# Mutating an antibody Fv against TabA

The target is the biofilm protein TabA from Martelella.

Target sequence: MITGHLDCLQRAGNEFPDAVFSVLDALAVMDFHDIEDGEIALAGHGLTARLFSLQTHPREAGKAESHLENIDIHLVVSGAEKIVQAPLTDAVDATRQGQHENDNLFYDLPAEPVTAVTLKPGDFAVLFPWDLHAPGCSVPGEDSVRKVVVKLPLASLKAG

Starting Fv, with VH and VL each numbered sequentially: VH: EVQLVESGGGLVQPGGSLKLSCAASGFSIRNSFIHWVRQASGKGLEWVGRIRPEYVNYATAYAASMRGRLTISRDDSKNTAFLQMNSLKSDDTAMYYCVITGFIKGYQWGQGTLVTVSS VL: DIVMTQSPLSLSVTPGEPASISCRSSQSLVDKNGDNYLEWYLQKPGQSPQPLIYLDSYRFSGVPDRFSGSGSGTDFTLKIIRVEAEDAGTYYCMQSRQAPRTFGQGTRLEIK

Here is the predicted structure of the unmutated complex.
Amino acid sequence: MITGHLDCLQRAGNEFPDAVFSVLDALAVMDFHDIEDGEIALAGHGLTARLFSLQTHPREAGKAESHLENIDIHLVVSGAEKIVQAPLTDAVDATRQGQHENDNLFYDLPAEPVTAVTLKPGDFAVLFPWDLHAPGCSVPGEDSVRKVVVKLPLASLKAG
Amino acid sequence: EVQLVESGGGLVQPGGSLKLSCAASGFSIRNSFIHWVRQASGKGLEWVGRIRPEYVNYATAYAASMRGRLTISRDDSKNTAFLQMNSLKSDDTAMYYCVITGFIKGYQWGQGTLVTVSS
Amino acid sequence: DIVMTQSPLSLSVTPGEPASISCRSSQSLVDKNGDNYLEWYLQKPGQSPQPLIYLDSYRFSGVPDRFSGSGSGTDFTLKIIRVEAEDAGTYYCMQSRQAPRTFGQGTRLEIK
């Protein structure tokens, strides 16, 4: 998992895969406040961003997910959320529920160890296939979040 | 470094036309919202119009006072936006600013270009 | 069009003292998500405007924390906790809720 703020992107050295940095750089200059929620084509070829709002929920009500073929890039536009993350170890993978649906795999969120990150406007999280995550968790004093999610194909990270 | 440079201002007679340019450097405007804002000498700021990027179909909007007299366009391959002004009036005399808006990094103002409409 | 009304139109402040500028909109600037689409700008003498605040209360990067925005719906306030000499200029509020975007008439801040 990579976390940060769009303001700090210029200080990043080689920590980001080029495809991830390209998406974050494009998101940094988009005016989300002048557009409706929905699907947005990114300047990056073949990628779409999903801009949407949701009511946040207690961590206990959330479901944990992962993706086999895609990297999730989450960006908070307004409001706030917590994303709970855990490594997708063999023990956690054994808790998988149901069948793969649209590159989504669902799990019971492990009790420990977990990481929780609070995202506020301009904060992002990059979630790889091995990052089990439960997004949309509530932050004290915040009921909702407006966010962008980009599904970046893992294949786009092939060694350059 | 990020810069916006307006050009194409000058003296024009009433009823005339001008095309202003806004050239960006240090970043690509491809995903940026581009606005024009004007300020008459000693007066406040007035939004003139904007053009959206390709991902929202280059949609334009204009201030009511300017509708029918203005065309905002862009050439993303040249990293440049344009404001075509027609049927100019003396009260269009102002400094014209190019403005890029965005979530975090898009808020940049140029230095402006002066348009003077006088007989 | 949404009309933006600022008050006062001019104020003079001793360095180190607070300043407060009000902005009122003719229509609510809140959207369905509770976001207030109000921005604040500073235009220093001889310069183009610079952004201070977006969505009523969020400072742009590099803006000192002595600047704060507050309010909701139709009534908004920009506060400067301790005014500095570099804060001199004209302050504008602007609504970004709908096109056409509209500015307040400006508030000139002078330093005594």
């Amino acid at each position: 998992m990579i976390t940060g703020h769009l303001d700090c992107l210029q200080r990043a050295g080689n920590e980001f895969p080029d495809a991830v940095f390209s998406v974050l750089d494009a998101l940094a200059v988009m005016d989300f406040h002048d557009i409706e929620d929905g699907e947005i084509a990114l300047a990056g070829h073949g990628l779409t961003a999903r801009l949407f709002s949701l009511q946040t929920h207690p961590r206990e009500a959330g479901k944990a997910e992962s993706h086999l073929e895609n990297i999730d890039i989450h960006l908070v536009v307004s409001g706030a959320e917590k994303i709970v993350q855990a490594p997708l170890t063999d023990a956690v993978d054994a808790t998988r529920q149901g069948q793969h649906e649209n590159d989504n795999l669902f799990y019971d969120l492990p009790a420990e160890p977990v990481t929780a990150v609070t995202l506020k406007p301009g904060d992002f999280a990059v979630l790889f296939p091995w990052d089990l995550h439960a997004p949309g968790c509530s932050v004290p004093g915040e009921d909702s979040v407006r966010k962008v999610v980009v599904k970046l194909p893992l294949a786009s990270l092939k060694a350059g | 470094e990020v810069q916006l440079v307006e050009s194409g201002g000058g003296l024009v007679q009433p009823g005339g036309s001008l095309k202003l340019s806004c050239a960006a450097s240090g970043f690509s405007i491809r995903n940026s919202f581009i606005h024009w804002v004007r300020q008459a000498s000693g007066k406040g700021l007035e939004w003139v119009g904007r053009i959206r990027p390709e991902y929202v179909n280059y949609a334009t909007a204009y201030a009511a006072s300017m509708r029918g007299r203005l065309t905002i366009s862009r050439d993303d391959s040249k990293n440049t936006a344009f404001l075509q002004m027609n049927s100019l009036k003396s009260d269009d005399t102002a400094m014209y600013y190019c403005v890029i808006t965005g979530f975090i990094k898009g808020y940049q103002w140029g230095q402006g270009t002066l348009v003077t409409v006088s007989s | 069009d949404i009309v933006m009304t600022q008050s006062p139109l001019s104020l003079s402040v001793t360095p180190g003292e607070p300043a407060s500028i009000s902005c009122r909109s003719s229509q609510s600037l809140v959207d369905k998500n509770g976001d207030n689409y109000l921005e604040w700008y500073l235009q220093k003498p001889g310069q183009s405007p610079q952004p201070l605040i977006y969505l009523d209360s969020y400072r742009f990067s590099g803006v000192p924390d002595r600047f704060s925005g507050s309010g909701s719906g139709t009534d908004f306030t920009l506060k400067i906790i301790r005014v500095e000499a570099e804060d001199a200029g004209t302050y504008y509020c602007m609504q970004s809720r709908q096109a056409p975007r509209t500015f307040g008439q400006g508030t000139r801040l002078e330093i005594k």

Every structure and outcome here is predicted by computation, and none has been measured.

## VH phenylalanine 103 to serine, VL tyrosine 37 to phenylalanine, VL arginine 101 to alanine

This mutant ranks far worse than the starting design, which remains the current lead. Originally, VH Phe103 sits against a largely hydrophobic target patch including Leu6, Phe32, Leu75 and Val77. VL Tyr37 rests on target His33, and VL Arg101 forms a salt bridge with target Asp31. The mutant cannot be placed reliably, so lost packing and charge pairing are plausible but inseparable causes.

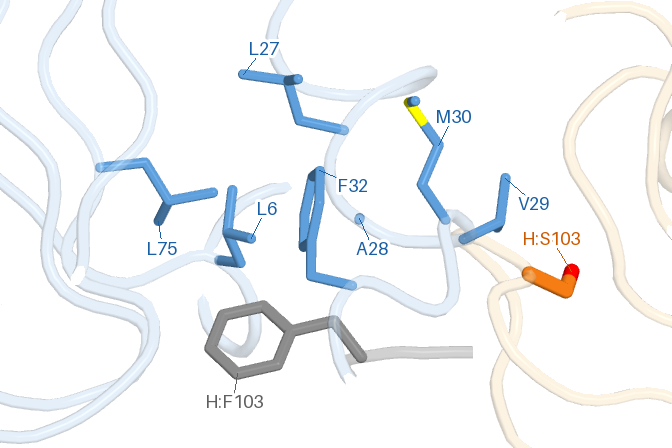
VH phenylalanine 103 (gray) to serine (orange), overlaid on the earlier pose, with target residues including Leu6, Phe32 and Leu75 in blue. The close-ups each come from a single predicted structure, whose polar contacts are dashed; some don't hold up in repeat predictions, and the text doesn't count them.

## VH lysine 105 to arginine

Predicted binding is stronger, and this mutant becomes the current lead. Lysine contacts only target Ala28, through packing and a backbone hydrogen bond. Arginine keeps both, reaches target Gln10 and Val29, and engages target Asp25 through a salt bridge and a hydrogen bond to its backbone. Since the charge is unchanged, the gain probably reflects the longer reach and extra donors of the guanidinium group.

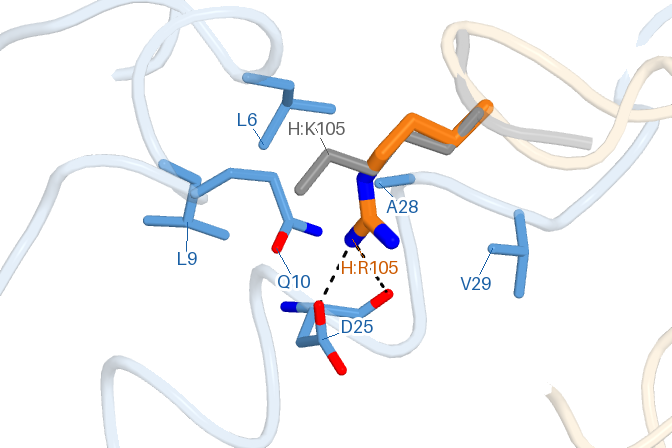
VH lysine 105 to arginine, beside target Gln10, Asp25, Ala28 and Val29.

## VH asparagine 31 to tyrosine, VH isoleucine 104 to leucine, VL arginine 101 to alanine

Together these are predicted to impair binding severely. VH Tyr31 gains packing around target Ala26 and Met30, plus hydrogen bonds to target Gly44 and His45. However, VH Leu104 retains only target Leu6, and VL Ala101 gives up salt bridges to target Asp31 and Asp34. VL hydrogen bonds to target Ser53 and Asp7 also disappear. The losses apparently outweigh the gains.

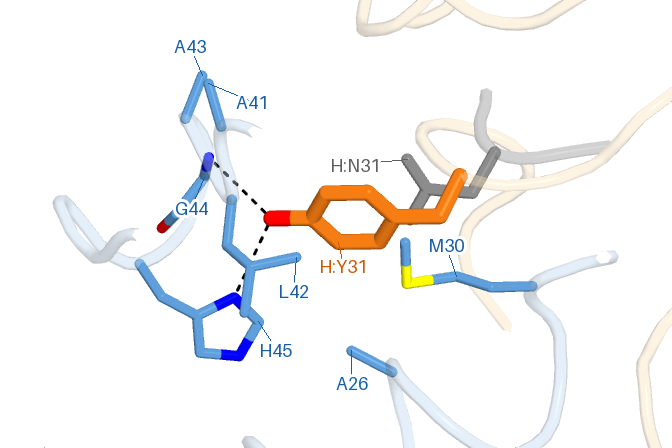
VH asparagine 31 to tyrosine, near target Ala26, Met30, Gly44 and His45.

## VH asparagine 31 to phenylalanine

The mutant ranks about level with the current lead and is not kept. Asparagine only grazes target Val29, whereas phenylalanine lies against target Ala26, Met30 and His45. Extra contact alone does not guarantee a better design.

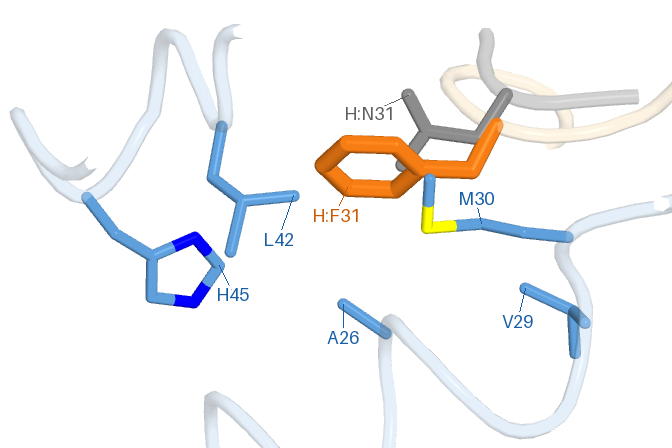
VH asparagine 31 to phenylalanine, with target Ala26, Met30 and His45.

## VH arginine 105 to tyrosine, VL asparagine 33 to threonine, VL serine 61 to glycine

Predicted binding is much weaker. VH Tyr105 hydrogen-bonds to target Gln10, but its neutral ring cannot replace the salt bridge to target Asp25. VL Thr33 and Gly61 lose hydrogen bonds to target Ser53 and Asp7, respectively. Any of these polar losses could contribute.

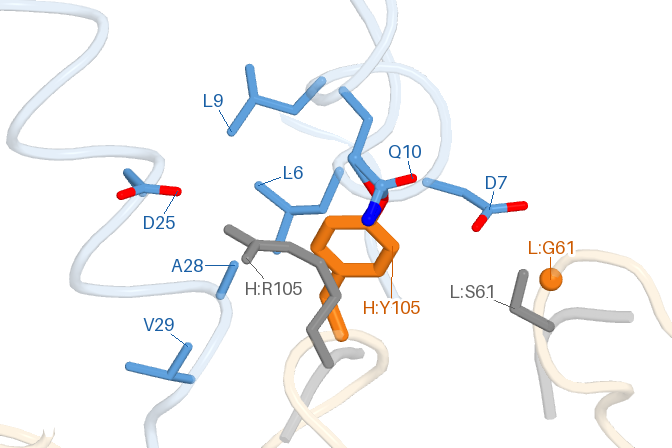
VH arginine 105 to tyrosine and VL serine 61 to glycine, near target Asp7, Gln10 and Asp25.

## VH isoleucine 104 to leucine

On its own, this mutation is predicted to be harmful. Isoleucine, in CDR-H3, fits against target His5, Leu6, Asp7 and Gly122. Leucine keeps only the Leu6 contact and the backbone bond to target Ala28, while VH Arg105 loses target Val29. The two side chains are isomers, so the position of the branch seems to matter.

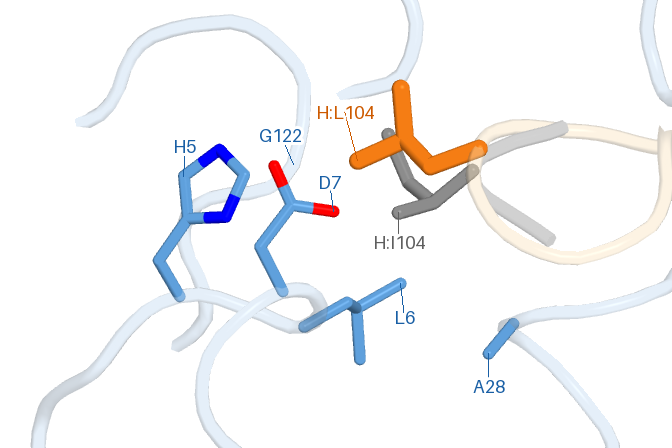
VH isoleucine 104 to leucine, among target His5, Leu6, Asp7 and Gly122.

## VH asparagine 31 to leucine, VH glycine 102 to serine, VL asparagine 33 to alanine

The combination ranks better, and all three mutations enter the current lead. VH Leu31, in CDR-H1, meets the nonpolar target residues Ala26, Val29 and Met30. VH Ser102 adds a small polar side chain, hydrogen-bonding to the backbone of target Ala28 and touching Val29. VL Ala33 trades a hydrogen bond with target Ser53 for packing against target Ser78, Ser144, Val145 and Arg146. Each could help, but none is tested alone.

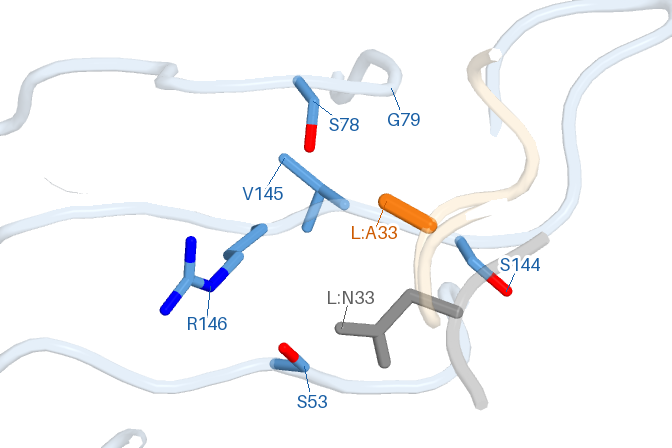
VL asparagine 33 to alanine, with target Ser53, Ser78, Ser144, Val145 and Arg146.

## VH serine 102 to arginine, VH phenylalanine 103 to isoleucine, VL tyrosine 58 to lysine

This mutant is predicted to bind far worse, and no dependable model of its complex emerges. It removes the VH ring from the hydrophobic patch and the VL ring from target Pro121. It also puts a long, charged side chain where VH Ser102 sits close to the target backbone, which may cause crowding.

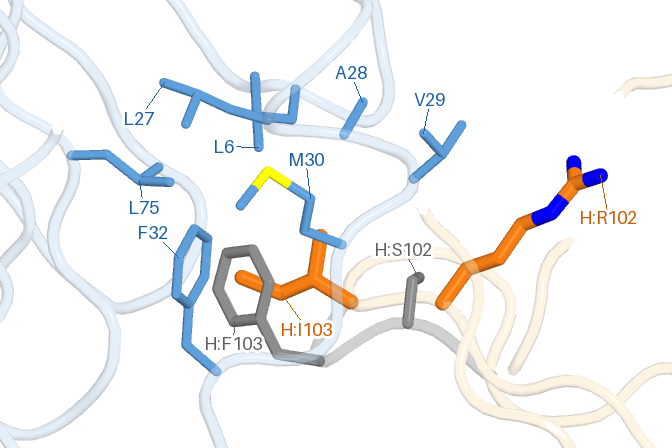
VH serine 102 to arginine and phenylalanine 103 to isoleucine, with target Ala28, Val29, Phe32 and Leu75.

## VL aspartate 31 to tryptophan, VL leucine 55 to methionine, VL serine 96 to glutamine

These mutations are predicted to impair binding. VL Trp31 loses aspartate's hydrogen bond to target Ser78 and makes little contact in return. VL Met55 touches target His33 instead of Ser78 and Pro121, while VL Gln96 stays against target His33 without serine's hydrogen bond. The shorter polar residues may place their bonding groups better.

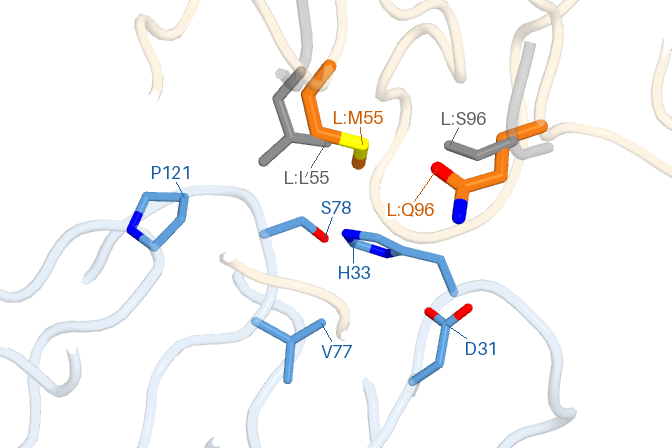
VL leucine 55 to methionine and serine 96 to glutamine, around target His33, Ser78 and Pro121.

## VH arginine 52 to isoleucine

The mutation is predicted to be harmless but offers no advantage, so arginine stays. In CDR-H2, it hydrogen-bonds to the backbone of target Asp34 and leans on target Ile35, which isoleucine merely brushes. Those contacts appear dispensable.

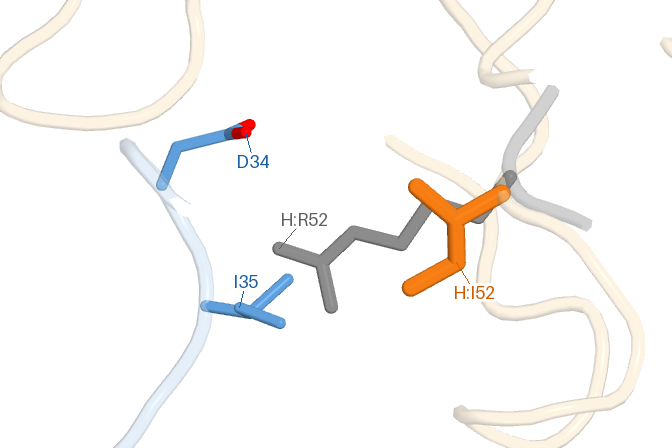
VH arginine 52 to isoleucine, beside target Asp34 and Ile35.

## VH leucine 31 to isoleucine

This mutant ranks far worse. Isoleucine keeps target Ala26 and Val29 but misses Met30. In CDR-H2, VH Arg52 and Val56 lose target Ile35, and VH Tyr55 loses its hydrogen bond to the backbone of target Asp31. Branching nearer the backbone may shift the loops, though the contacts do not fully explain so large a drop.

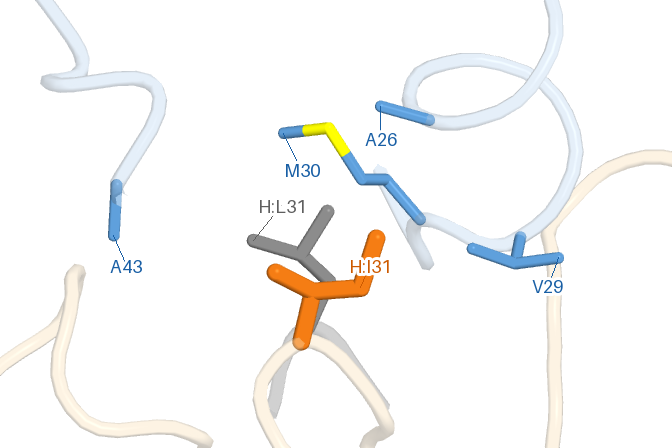
VH leucine 31 to isoleucine, with target Ala26, Val29 and Met30.

## VH serine 102 to isoleucine

Here predicted binding weakens. Isoleucine still touches target Val29 but has no hydroxyl to offer the backbone of target Ala28. Neighboring VH Ile104 exchanges target His5 and Gly122 for Leu6. A new salt bridge from VH Arg105 to target Asp7 apparently fails to compensate.

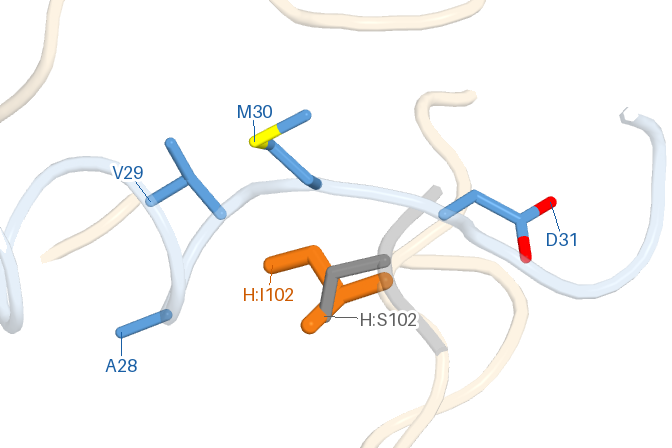
VH serine 102 to isoleucine, next to target Ala28 and Val29.

## VH phenylalanine 103 to alanine

The mutation is predicted to be very harmful. Alanine preserves the backbone hydrogen bond to target Met30 and stays against target Phe32 and His33, but cannot reach target Leu6, Leu75, Val77 or Gly122. This single change suggests that filling the hydrophobic patch is a major contribution.

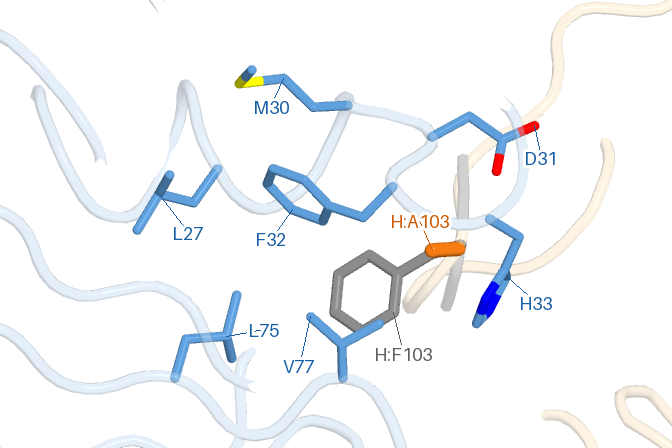
VH phenylalanine 103 to alanine, with target Phe32, His33, Leu75 and Val77.

## VH tyrosine 55 to serine, VL aspartate 35 to leucine, VL arginine 97 to threonine

Against the current lead, this mutant ranks worse. VH Ser55 seems too short to replace tyrosine's packing on target Met30 and Ile40. VL Leu35 loses a hydrogen bond to the backbone of target Gly79. VL Arg97 has little contact to give up, although adjacent VL Ser96 parts from target His33. The individual effects remain unresolved.

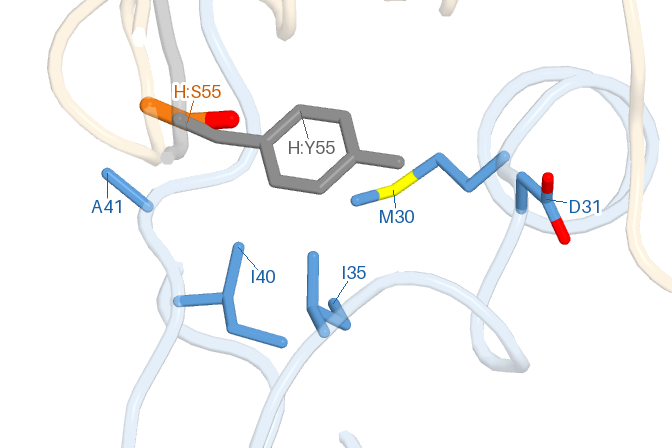
VH tyrosine 55 to serine, near target Met30, Asp31 and Ile40.

## VH phenylalanine 33 to methionine, VH threonine 101 to serine, VL aspartate 35 to serine

The three are predicted to improve binding and are carried into the current lead. VH Met33 keeps target Asp31 but releases Ile35. VH Ser101 retains the hydrogen bond to target Asp31 and now packs against it too. VL Ser35 still bonds to the backbone of target Gly79 but leaves Ser78. Slimmer side chains may seat more easily, though these modest contact changes give no clear explanation.

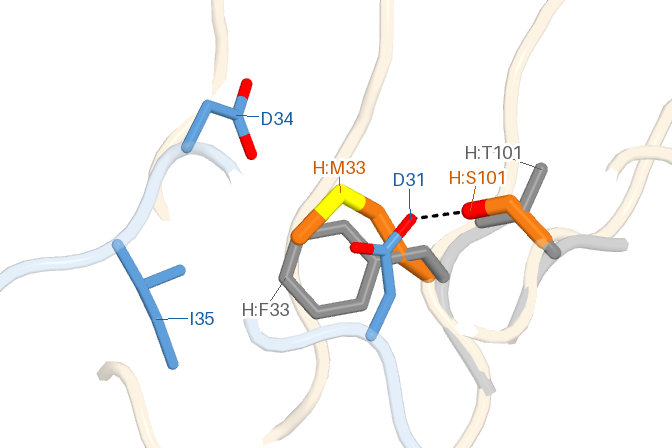
VH phenylalanine 33 to methionine and threonine 101 to serine, beside target Asp31, Asp34 and Ile35.

## VH tyrosine 55 to lysine

Predicted binding is far weaker. Tyrosine covers target Met30 and Ile40, whereas the lysine mutant yields no trustworthy placement. A flexible, charged side chain is probably a poor substitute for a ring on this nonpolar surface.

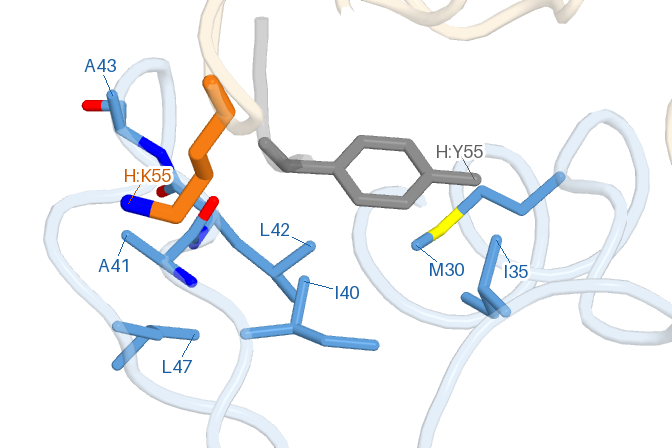
VH tyrosine 55 to lysine, overlaid on the earlier pose, with target Met30, Ile35 and Ile40.

## VH phenylalanine 103 to alanine, revisited

In the updated lead, alanine again ranks worse, though less drastically. It keeps the backbone bond to target Met30 and contact with His33, but abandons the hydrophobic patch, now including target Phe32. New contacts, such as a salt bridge from VH Arg52 to target Asp34, may soften the loss.

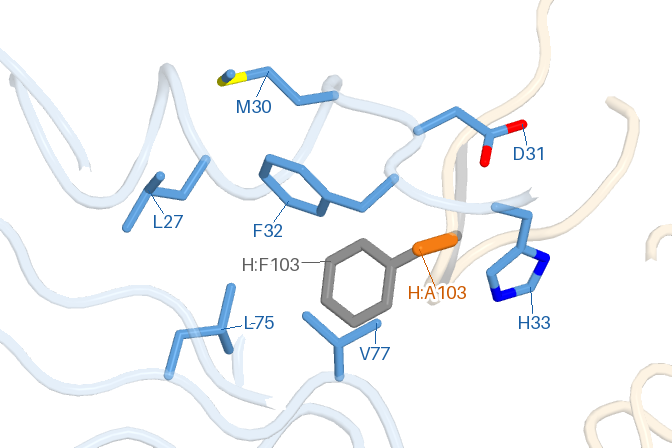
VH phenylalanine 103 to alanine, among target Met30, Phe32, His33 and Leu75.

## The final design and what TabA wants

The best design ranks far better than the start. It carries VH Leu31, Met33, Ser101, Ser102 and Arg105 with VL Ala33 and Ser35, and its interface is predicted with confidence.

Final sequence: VH: EVQLVESGGGLVQPGGSLKLSCAASGFSIRLSMIHWVRQASGKGLEWVGRIRPEYVNYATAYAASMRGRLTISRDDSKNTAFLQMNSLKSDDTAMYYCVISSFIRGYQWGQGTLVTVSS VL: DIVMTQSPLSLSVTPGEPASISCRSSQSLVDKAGSNYLEWYLQKPGQSPQPLIYLDSYRFSGVPDRFSGSGSGTDFTLKIIRVEAEDAGTYYCMQSRQAPRTFGQGTRLEIK

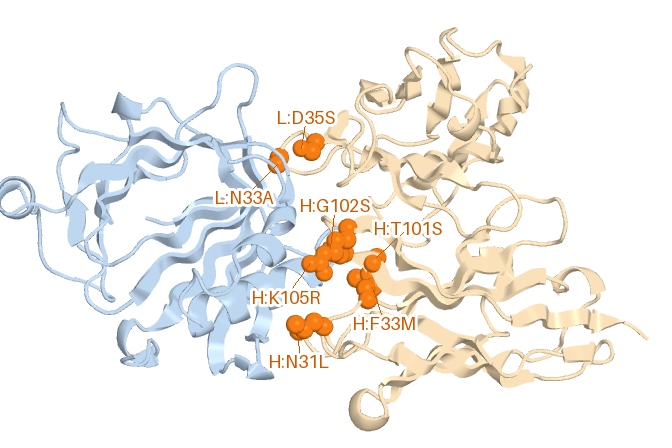
The final complex, with the target pale blue, the binder pale orange and the mutated side chains as orange spheres.

The predictions favor an interface built around CDR-H3. VH Phe103 fills the hydrophobic patch formed by target Leu6, Phe32, Leu75 and Val77, flanked by a small hydrogen-bonding serine at VH 102 and a β-branched isoleucine at VH 104. Arginine is preferred to lysine at VH 105, although its salt bridge to target Asp25 is absent from the final model.

Around this core, they favor leucine over isoleucine at VH 31 and an aromatic VH Tyr55 on target Met30 and Ile40. Small residues at VH 101, VL 33 and VL 35 also appear suitable, as does VL Arg101 opposite target Asp31 and Asp34, but that evidence comes only from combined mutations.

The predictions argue against shrinking VH Phe103, putting lysine at VH 55, adding bulk at VH 102, or treating leucine and isoleucine as interchangeable.